The target is a PPOX class F420-dependent oxidoreductase from Chloroflexota. The site is a largely hydrophobic patch of beta strands, bordered by loops and a stretch of helix.

Target sequence: MHFRHHRARCRDQTAGWLHPRRCGNHPGLPRRANARSFHPPPRSFTVKNFPEDFRDLLKDETKAFLFLATIMPDGSPQVTPIWFNADDEHILINTNEGRVKDRNILADPRVALVIQDPATPYRYLQIRGEVVARATEGADEHINTLSLKYDGKPWPYRAEQKRVIYKIRPRHYDQH

Starting design, a 78-residue minibinder: MKDLRVFVVIDGEEPYNMMRREAESREELRELIREAKERYAPAVVELVSSVFGVPYTFEADLEEEDGTPVLRLDIKRK

The two are predicted to dock like this:
Amino acid sequence: MHFRHHRARCRDQTAGWLHPRRCGNHPGLPRRANARSFHPPPRSFTVKNFPEDFRDLLKDETKAFLFLATIMPDGSPQVTPIWFNADDEHILINTNEGRVKDRNILADPRVALVIQDPATPYRYLQIRGEVVARATEGADEHINTLSLKYDGKPWPYRAEQKRVIYKIRPRHYDQH
Amino acid sequence: MKDLRVFVVIDGEEPYNMMRREAESREELRELIREAKERYAPAVVELVSSVFGVPYTFEADLEEEDGTPVLRLDIKRK
């Protein structure tokens, strides 16, 4: 069965008919005057106590893969890949309201993650943790940030989408 | 320049655009596809099998979506 006839299943990720380059990343002029000797720091946010040998996986340029396990109503796991980034305290993911993972997290905030090295796929960090915040404020900007990180393109905003950010607190690490 | 997108589907759930790779030639595109099928997909299968405690496998299909090559990795129980 070939994938080329399943355009509808991929449209949430790529929104094929709409690819605007003008999504809020317009070249603001405030920075023109500040273009001297500033070297913006690399995106090197480190969550508290993140294992030193795996900090490269948090860098935006690494584009590390994340697999998220959530708890179904019957107690069994559901696993999906998902884009992520991190701030100083949390791993951040983004989804639509009403997805299975959204409903699972609302019912039980315990999660497990695998962050996998794209260049060395058997190298990965296992994380057990919990979702400590669910936010809609800033969620459209956040999915756009993730889209630029992973797909190199702005997120095709659709008014019917209701994006949410989950902030995940790591509690336990297993290194591989 | 051709962009390869690799989509991952686990147990028939929501497909996810896992990664994008750039290729400057058809030969480079074939190598990226081979690498995904021979290195990446088996590692994902092993991770998923570990989560569920049962053996998984994958099927790979190369498709086009809006003129862009898409490699679909269906990760499912053996």
């Amino acid at each position: 069965m070939h994938f080329r006839h399943h355009r509808a299943r991929c449209r949430d990720q790529t929104a094929g008919w709409l690819h605007p380059r003008r999504c809020g990343n317009h070249p603001g002029l405030p920075r023109r005057a500040n273009a001297r000797s500033f070297h913006p720091p690399p995106r090197s946010f480190t969550v508290k106590n993140f294992p030193e040998d795996f900090r490269d996986l948090l860098k935006d340029e690494t584009k590390a893969f994340l697999f998220l396990a959530t708890i179904m109503p019957d107690g069994s796991p559901q696993v999906t890949p998902i884009w992520f980034n991190a701030d100083d305290e949390h791993i951040l993911i983004n989804t639509n309201e009403g997805r299975v993972k959204d409903r699972n997290i609302l019912a039980d905030p315990r999660v497990a993650l695998v962050i996998q090295d794209p260049a060395t796929p058997y190298r990965y960090l296992q994380i057990r943790g919990e979702v400590v915040a669910r936010a809609t404020e800033g969620a459209d900007e956040h999915i756009n940030t993730l889209s630029l990180k992973y797909d190199g393109k702005p997120w095709p905003y659709r008014a019917e989408q209701k994006r949410v950010i989950y902030k995940i607190r790591p509690r336990h690490y297993d290194q591989h | 320049m051709k962009d390869l997108r690799v989509f991952v589907v686990i147990d028939g759930e929501e497909p996810y655009n896992m990664m994008r790779r750039e290729a400057e030639s058809r030969e480079e595109l074939r190598e990226l596809i081979r690498e995904a099928k021979e290195r990446y997909a088996p590692a994902v299968v092993e991770l998923v099998s570990s989560v569920f405690g049962v053996p998984y496998t994958f099927e790979a299909d190369l498709e086009e979506e809006d003129g862009t090559p898409v490699l679909r990795l269906d990760i499912k129980r053996k």

All structures and binding outcomes here are computational estimates, and none has been measured. Each step mutates the reference, meaning the best binder so far, initially the starting design.

Does isoleucine 10 to histidine give the binder better affinity than the reference has? No, predicted affinity is far poorer. Ile10, on the binder's first strand, nestles against target Phe67, Val79 and Pro81, and the mutant has no reliable placement. A polar ring probably suits this greasy patch badly.

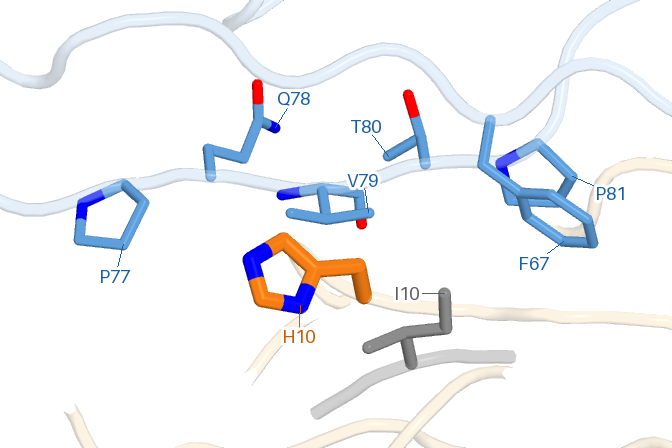
Isoleucine 10 to histidine, with the old side chain gray, the new one orange, and target residues including Phe67, Val79 and Pro81 blue. These views use one predicted model apiece and draw its polar contacts as dashes; the discussion ignores those that don't recur across predictions.

What happens to binding with arginine 5 to asparagine, asparagine 17 to phenylalanine, leucine 47 to glutamine and arginine 72 to phenylalanine? It is predicted to get much weaker, with no clear pose. In the reference, Arg5 and Asn17 bond to target Asp151, Leu47 covers target Phe67 and Val114, and Arg72 has no lasting contact. Removing polar bonds or making a hydrophobic contact polar could each be responsible.

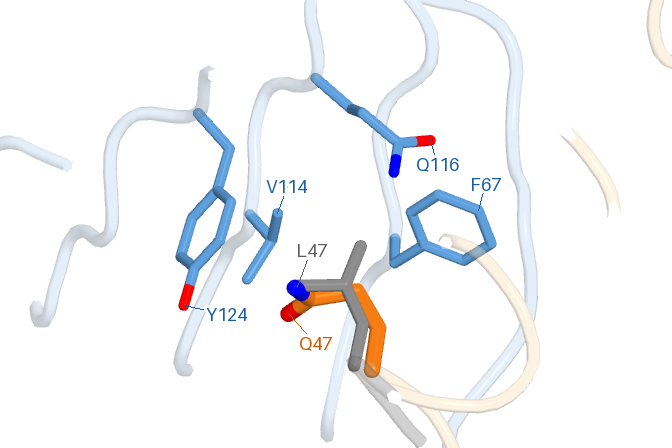
Leucine 47 to glutamine beside target Phe67, Val114, Gln116 and Tyr124.

Does combining arginine 5 to glutamate, glutamate 14 to alanine and glutamate 65 to aspartate weaken or strengthen the association? It greatly weakens the modelled association, leaving the pose uncertain. The binder gives up the charges that pair Arg5 with target Asp151 and Glu14 with target Arg99 and Lys101. These seem likelier causes than position 65, which lacks a steady partner.

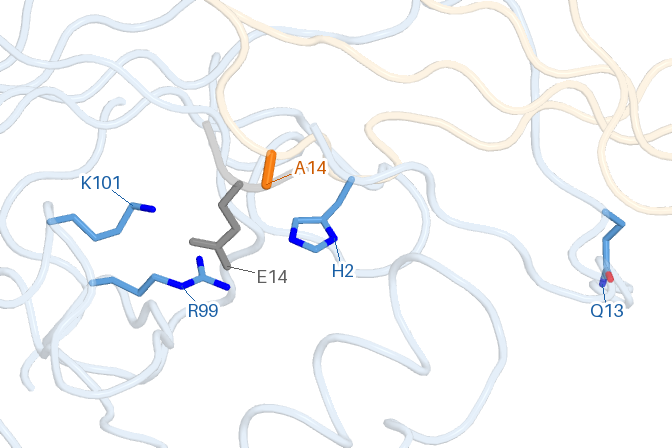
Glutamate 14 to alanine near target Arg99 and Lys101.

Do asparagine 17 to glutamine, valine 44 to threonine and valine 48 to isoleucine give better affinity? Yes, predicted affinity is far better, and this becomes the reference. On the binder's second strand, Gln17 keeps the hydrogen bonds to target Trp83 and Asp151. On its helix, Thr44 still touches target Phe67 and adds a hydrogen bond to target Gln116, while the larger Ile48 now reaches Phe67. The pose shifts, and binder Arg20 replaces Arg5 in the salt bridge to Asp151. Fuller packing and a satisfied hydroxyl plausibly help, though no mutation can be credited alone.

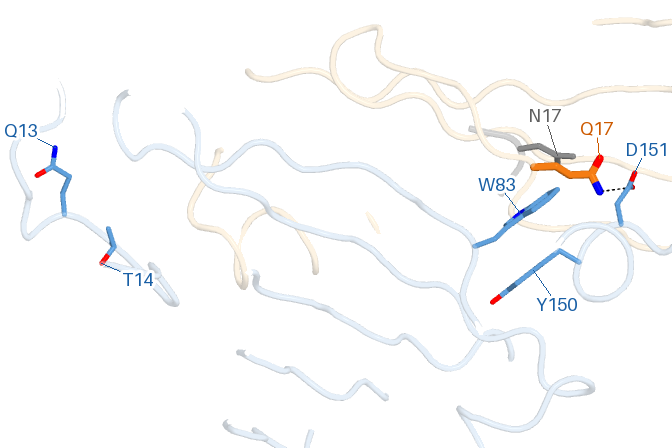
Asparagine 17 to glutamine with target Trp83, Tyr150 and Asp151.

What happens with glutamine 17 to alanine, threonine 44 to valine, leucine 47 to phenylalanine and glycine 53 to aspartate? Computed binding gets much weaker, and no convincing complex emerges. The side chains that hydrogen-bond to target Asp151 and Gln116 are gone, and phenylalanine may crowd the space by target Val114 and Tyr124.

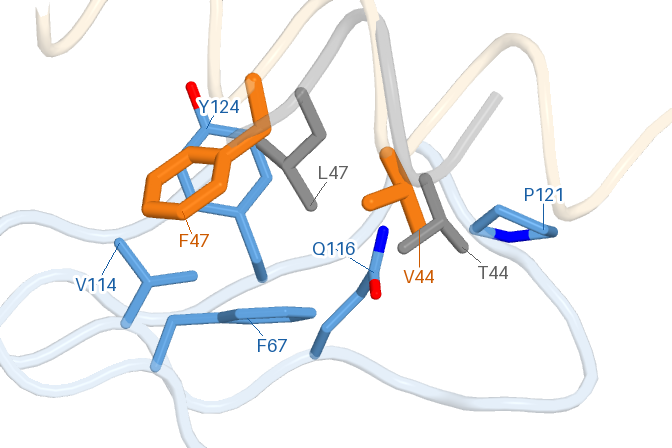
Leucine 47 to phenylalanine and threonine 44 to valine near target Phe67, Gln116 and Tyr124.

Do isoleucine 10 to leucine, methionine 19 to tyrosine and glutamate 46 to tyrosine weaken or strengthen the association? They weaken it sharply in the prediction, with no dependable pose. Leucine changes the branching against target Phe67 and Val79, while bulky rings replace the flexible chains meeting target Phe65 and Tyr122. Any of these could spoil the fit.

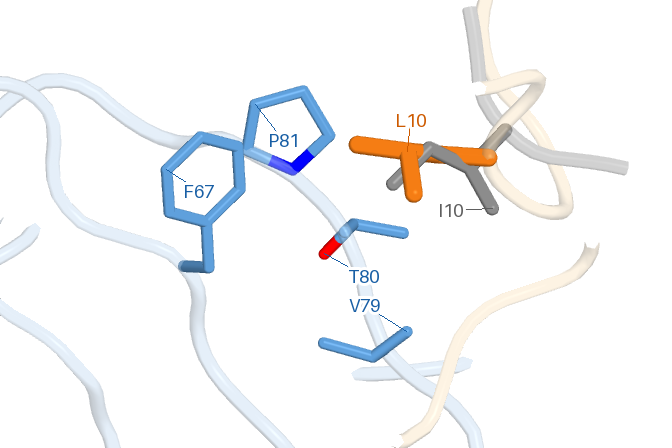
Isoleucine 10 to leucine beside target Phe67, Val79, Thr80 and Pro81.

Does glutamate 46 to tyrosine alone give better affinity? No, expected affinity is far poorer, and the binder cannot be placed reliably. Its helix loses the glutamate that hydrogen-bonds to target Tyr122, and a large rigid ring may fit poorly there. This mutation could suffice to explain the previous step.

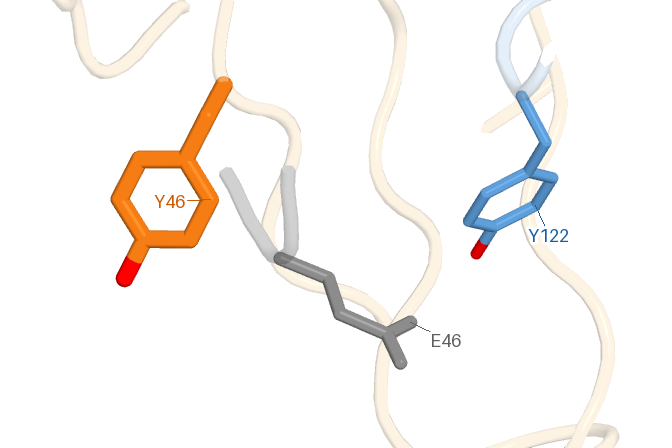
Glutamate 46 to tyrosine by target Tyr122, with the variant laid onto the earlier pose.

What happens with tyrosine 16 to valine, methionine 18 to arginine, alanine 43 to phenylalanine and phenylalanine 52 to leucine? Predicted binding falls steeply, without a settled pose. Possible causes include a charge where binder Met18 meets target Phe65, bulk where binder Ala43 meets target Pro121, and less filling of the hollow around target Ala69 and Val114 that binder Phe52 occupies.

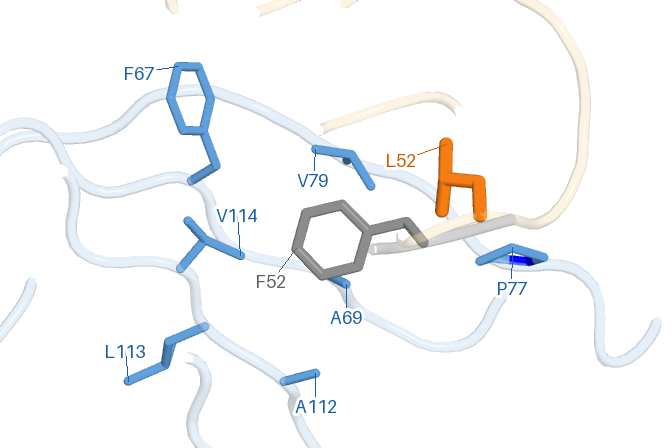
Phenylalanine 52 to leucine among target Phe67, Ala69, Val79 and Val114.

Does combining glutamate 13 to aspartate, tyrosine 16 to valine, glutamine 17 to asparagine and phenylalanine 52 to tyrosine weaken or strengthen the association? It greatly weakens the computed association. The binder's second strand moves from target Trp83 to Pro154, Pro156 and Tyr157, and its residue 52 leaves the hollow to graze target Gly152. The cost of burying a hydroxyl may contribute.

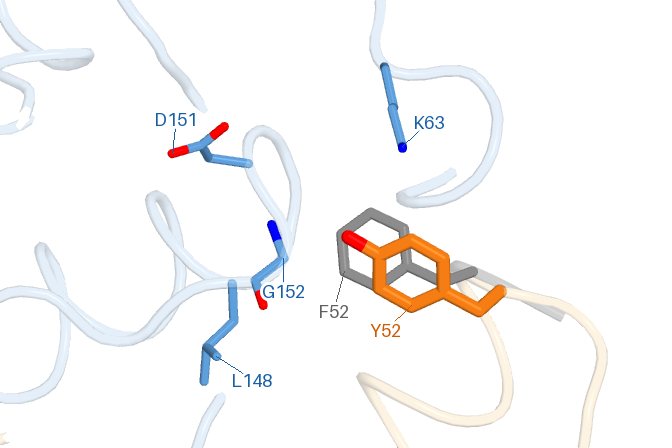
Phenylalanine 52 to tyrosine near target Asp151 and Gly152, with the old binder laid onto the new pose.

Do methionine 19 to isoleucine, tyrosine 40 to glutamate and glutamate 46 to glutamine give better affinity? No, modelled affinity is far poorer and the pose is unresolved. Binder Met19 and Tyr40 both rest on target Phe65 in the reference, so a carboxylate beside that nonpolar ring is a reasonable suspect.

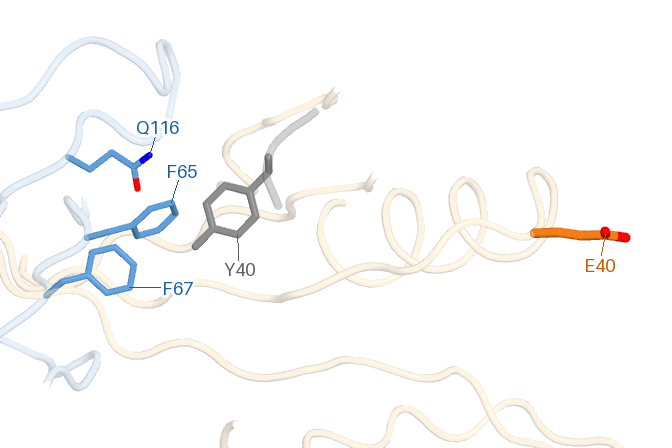
Tyrosine 40 to glutamate near target Phe65, Phe67 and Gln116, with the variant laid onto the earlier pose.

What happens if we go with tyrosine 40 to leucine? Predicted binding improves, and the mutation joins the reference. This helix position keeps its contact with target Phe65 and adds target Pro121, suggesting that a compact nonpolar chain fits between them better. Elsewhere, binder Tyr16 gains a hydrogen bond to the backbone of target Trp83, while binder Met18 loses touch with target Pro81.

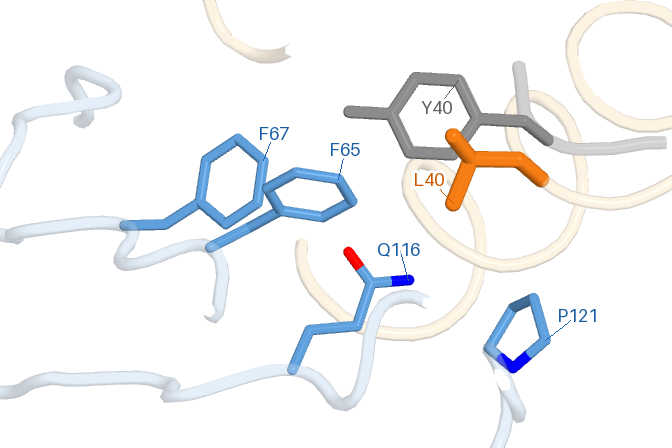
Tyrosine 40 to leucine with target Phe65 and Pro121.

Do arginine 5 to phenylalanine, isoleucine 10 to glutamate, tyrosine 16 to valine and threonine 44 to valine weaken or strengthen the association? They are predicted to weaken it severely. In a shifted pose, binder Glu10 abandons the hydrophobic patch, consistent with the histidine result. Also lost are the hydrogen bonds from positions 16 and 44, and the salt bridge to target Asp151 that Arg5 again makes in this reference.

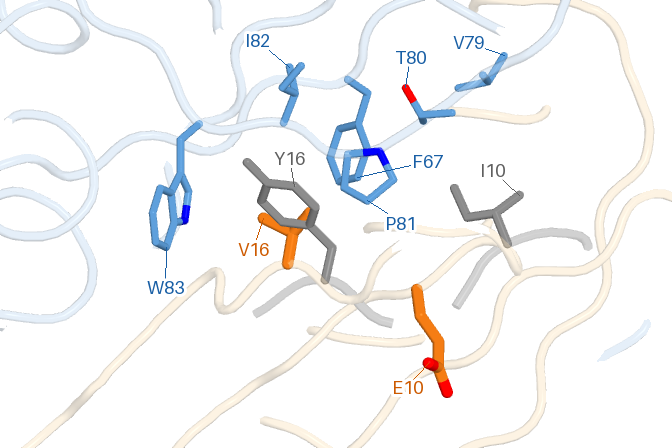
Tyrosine 16 to valine and isoleucine 10 to glutamate near target Phe67, Pro81 and Trp83.

Do valine 8 to isoleucine, tyrosine 16 to valine, leucine 47 to isoleucine and serine 50 to lysine give better affinity? Yes, computed affinity is better, and all four enter the reference. As the pose shifts, Ile8 on the binder's first strand reaches beyond target Pro81 to Phe65 and Phe67. Binder Ile47 trades target Gln116 for Tyr122, Val16 retains only target Pro81, and Lys50 just brushes target Tyr124. Better coverage of the phenylalanines may outweigh the loss at 16, but the contributions cannot be separated. Val16 also appears in three losing steps, so a group's failure need not condemn each member.

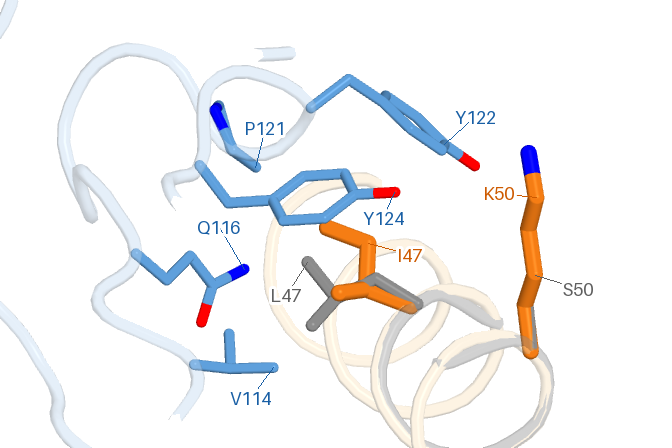
Leucine 47 to isoleucine and serine 50 to lysine near target Val114, Tyr122 and Tyr124.

What happens with isoleucine 8 to valine, isoleucine 10 to valine and isoleucine 48 to valine? Predicted binding is roughly unchanged, and the reference stays. Binder Val8 loses target Phe65 and Val10 loses target Phe67 and Thr80, yet positions 8 and 48 still cover Phe67. Smaller branched hydrophobic chains apparently suffice.

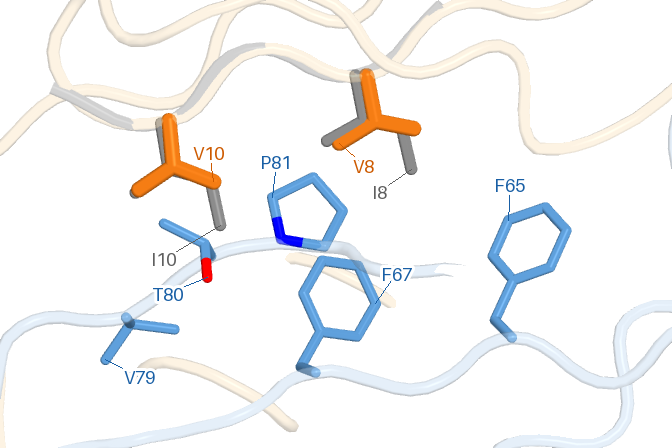
Isoleucine 10 to valine and isoleucine 8 to valine by target Phe65, Phe67 and Pro81.

Does arginine 77 to tyrosine weaken or strengthen the association? It does neither in the model, so the reference stands. The binder's fourth strand loses a hydrogen bond to the backbone of target Pro77 with no replacement, suggesting that this bond contributes little.

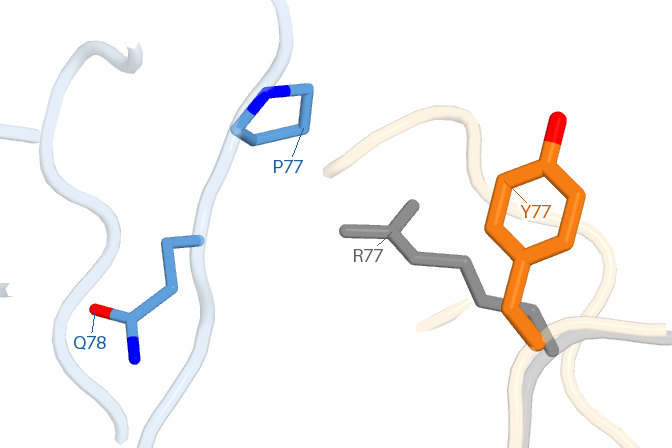
Arginine 77 to tyrosine near target Pro77 and Gln78.

Do isoleucine 8 to phenylalanine, arginine 20 to glutamate, glutamate 46 to isoleucine and phenylalanine 52 to tryptophan give better affinity? No, predicted affinity is far poorer, with no trustworthy pose. Larger rings may overfill the spaces around target Phe67, and binder Glu20 could repel target Asp151, the arginine's partner.

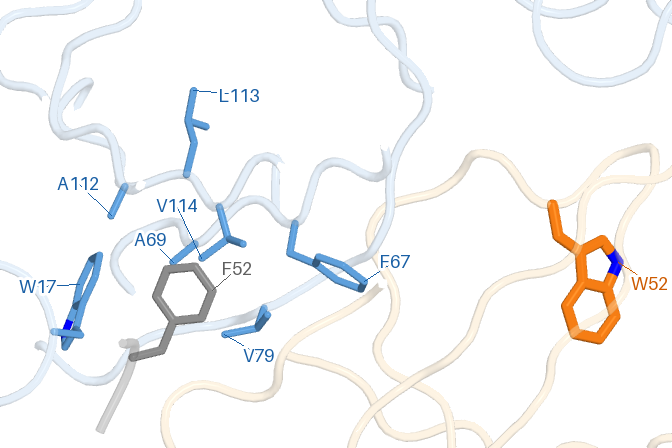
Phenylalanine 52 to tryptophan among target Trp17, Phe67, Ala69 and Val114, with the variant laid onto the earlier pose.

What happens with glutamate 46 to leucine? Expected binding stays about the same, and the reference is kept. Leucine lies against target Tyr122 without the hydrogen bond. That bond therefore seems dispensable, which points to size or shape as the problem with tyrosine here.

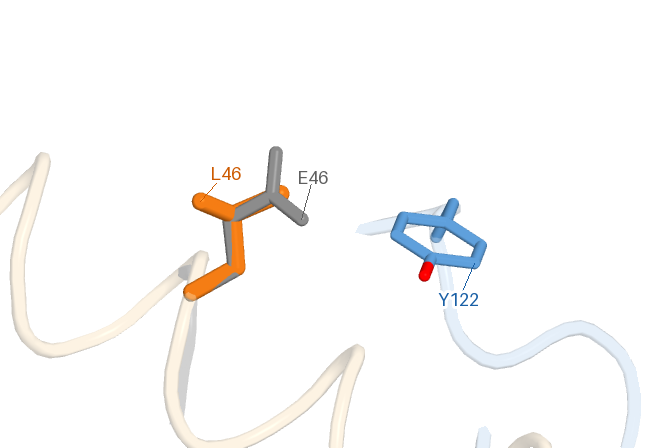
Glutamate 46 to leucine beside target Tyr122.

The best design carries Ile8, Val16, Gln17, Leu40, Thr44, Ile47, Ile48 and Lys50, and is predicted to bind far better than the start.

Its sequence is: MKDLRVFIVIDGEEPVQMMRREAESREELRELIREAKERLAPATVEIISKVFGVPYTFEADLEEEDGTPVLRLDIKRK

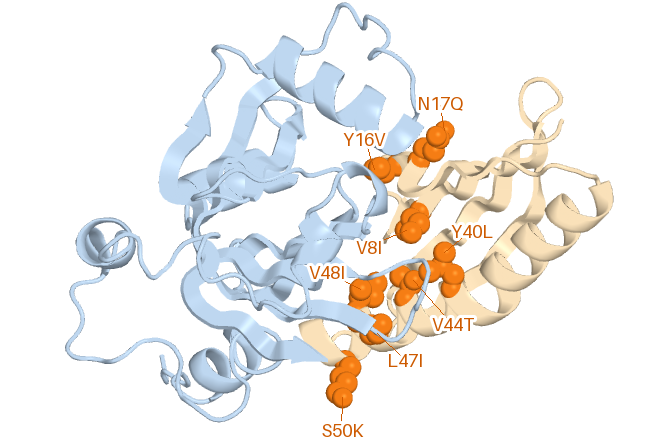
The final complex, with the target pale blue, the binder pale orange, and side chains that differ from the start as orange spheres.

The predictions favor a binder that covers target Phe65, Phe67, Val79, Pro81 and Val114 with closely fitting hydrophobic side chains. On the binder, that means isoleucine or valine at 8, 10 and 48, and leucine over tyrosine at 40. Grouped mutations give less certain support for methionine at 18 and 19, alanine at 43, a branched aliphatic chain at 47 and phenylalanine at 52. They also favor polar partners for the target's polar groups: binder Thr44 for target Gln116, and binder Gln17 and Arg20 for target Asp151. Position 46 accepts glutamate or leucine.

The clearest things to avoid are histidine at 10 and tyrosine at 46. The predictions also caution, more tentatively, against charges at 10, 18 or 40, charge reversal opposite target Asp151, and bulkier rings at 8, 43, 47 or 52.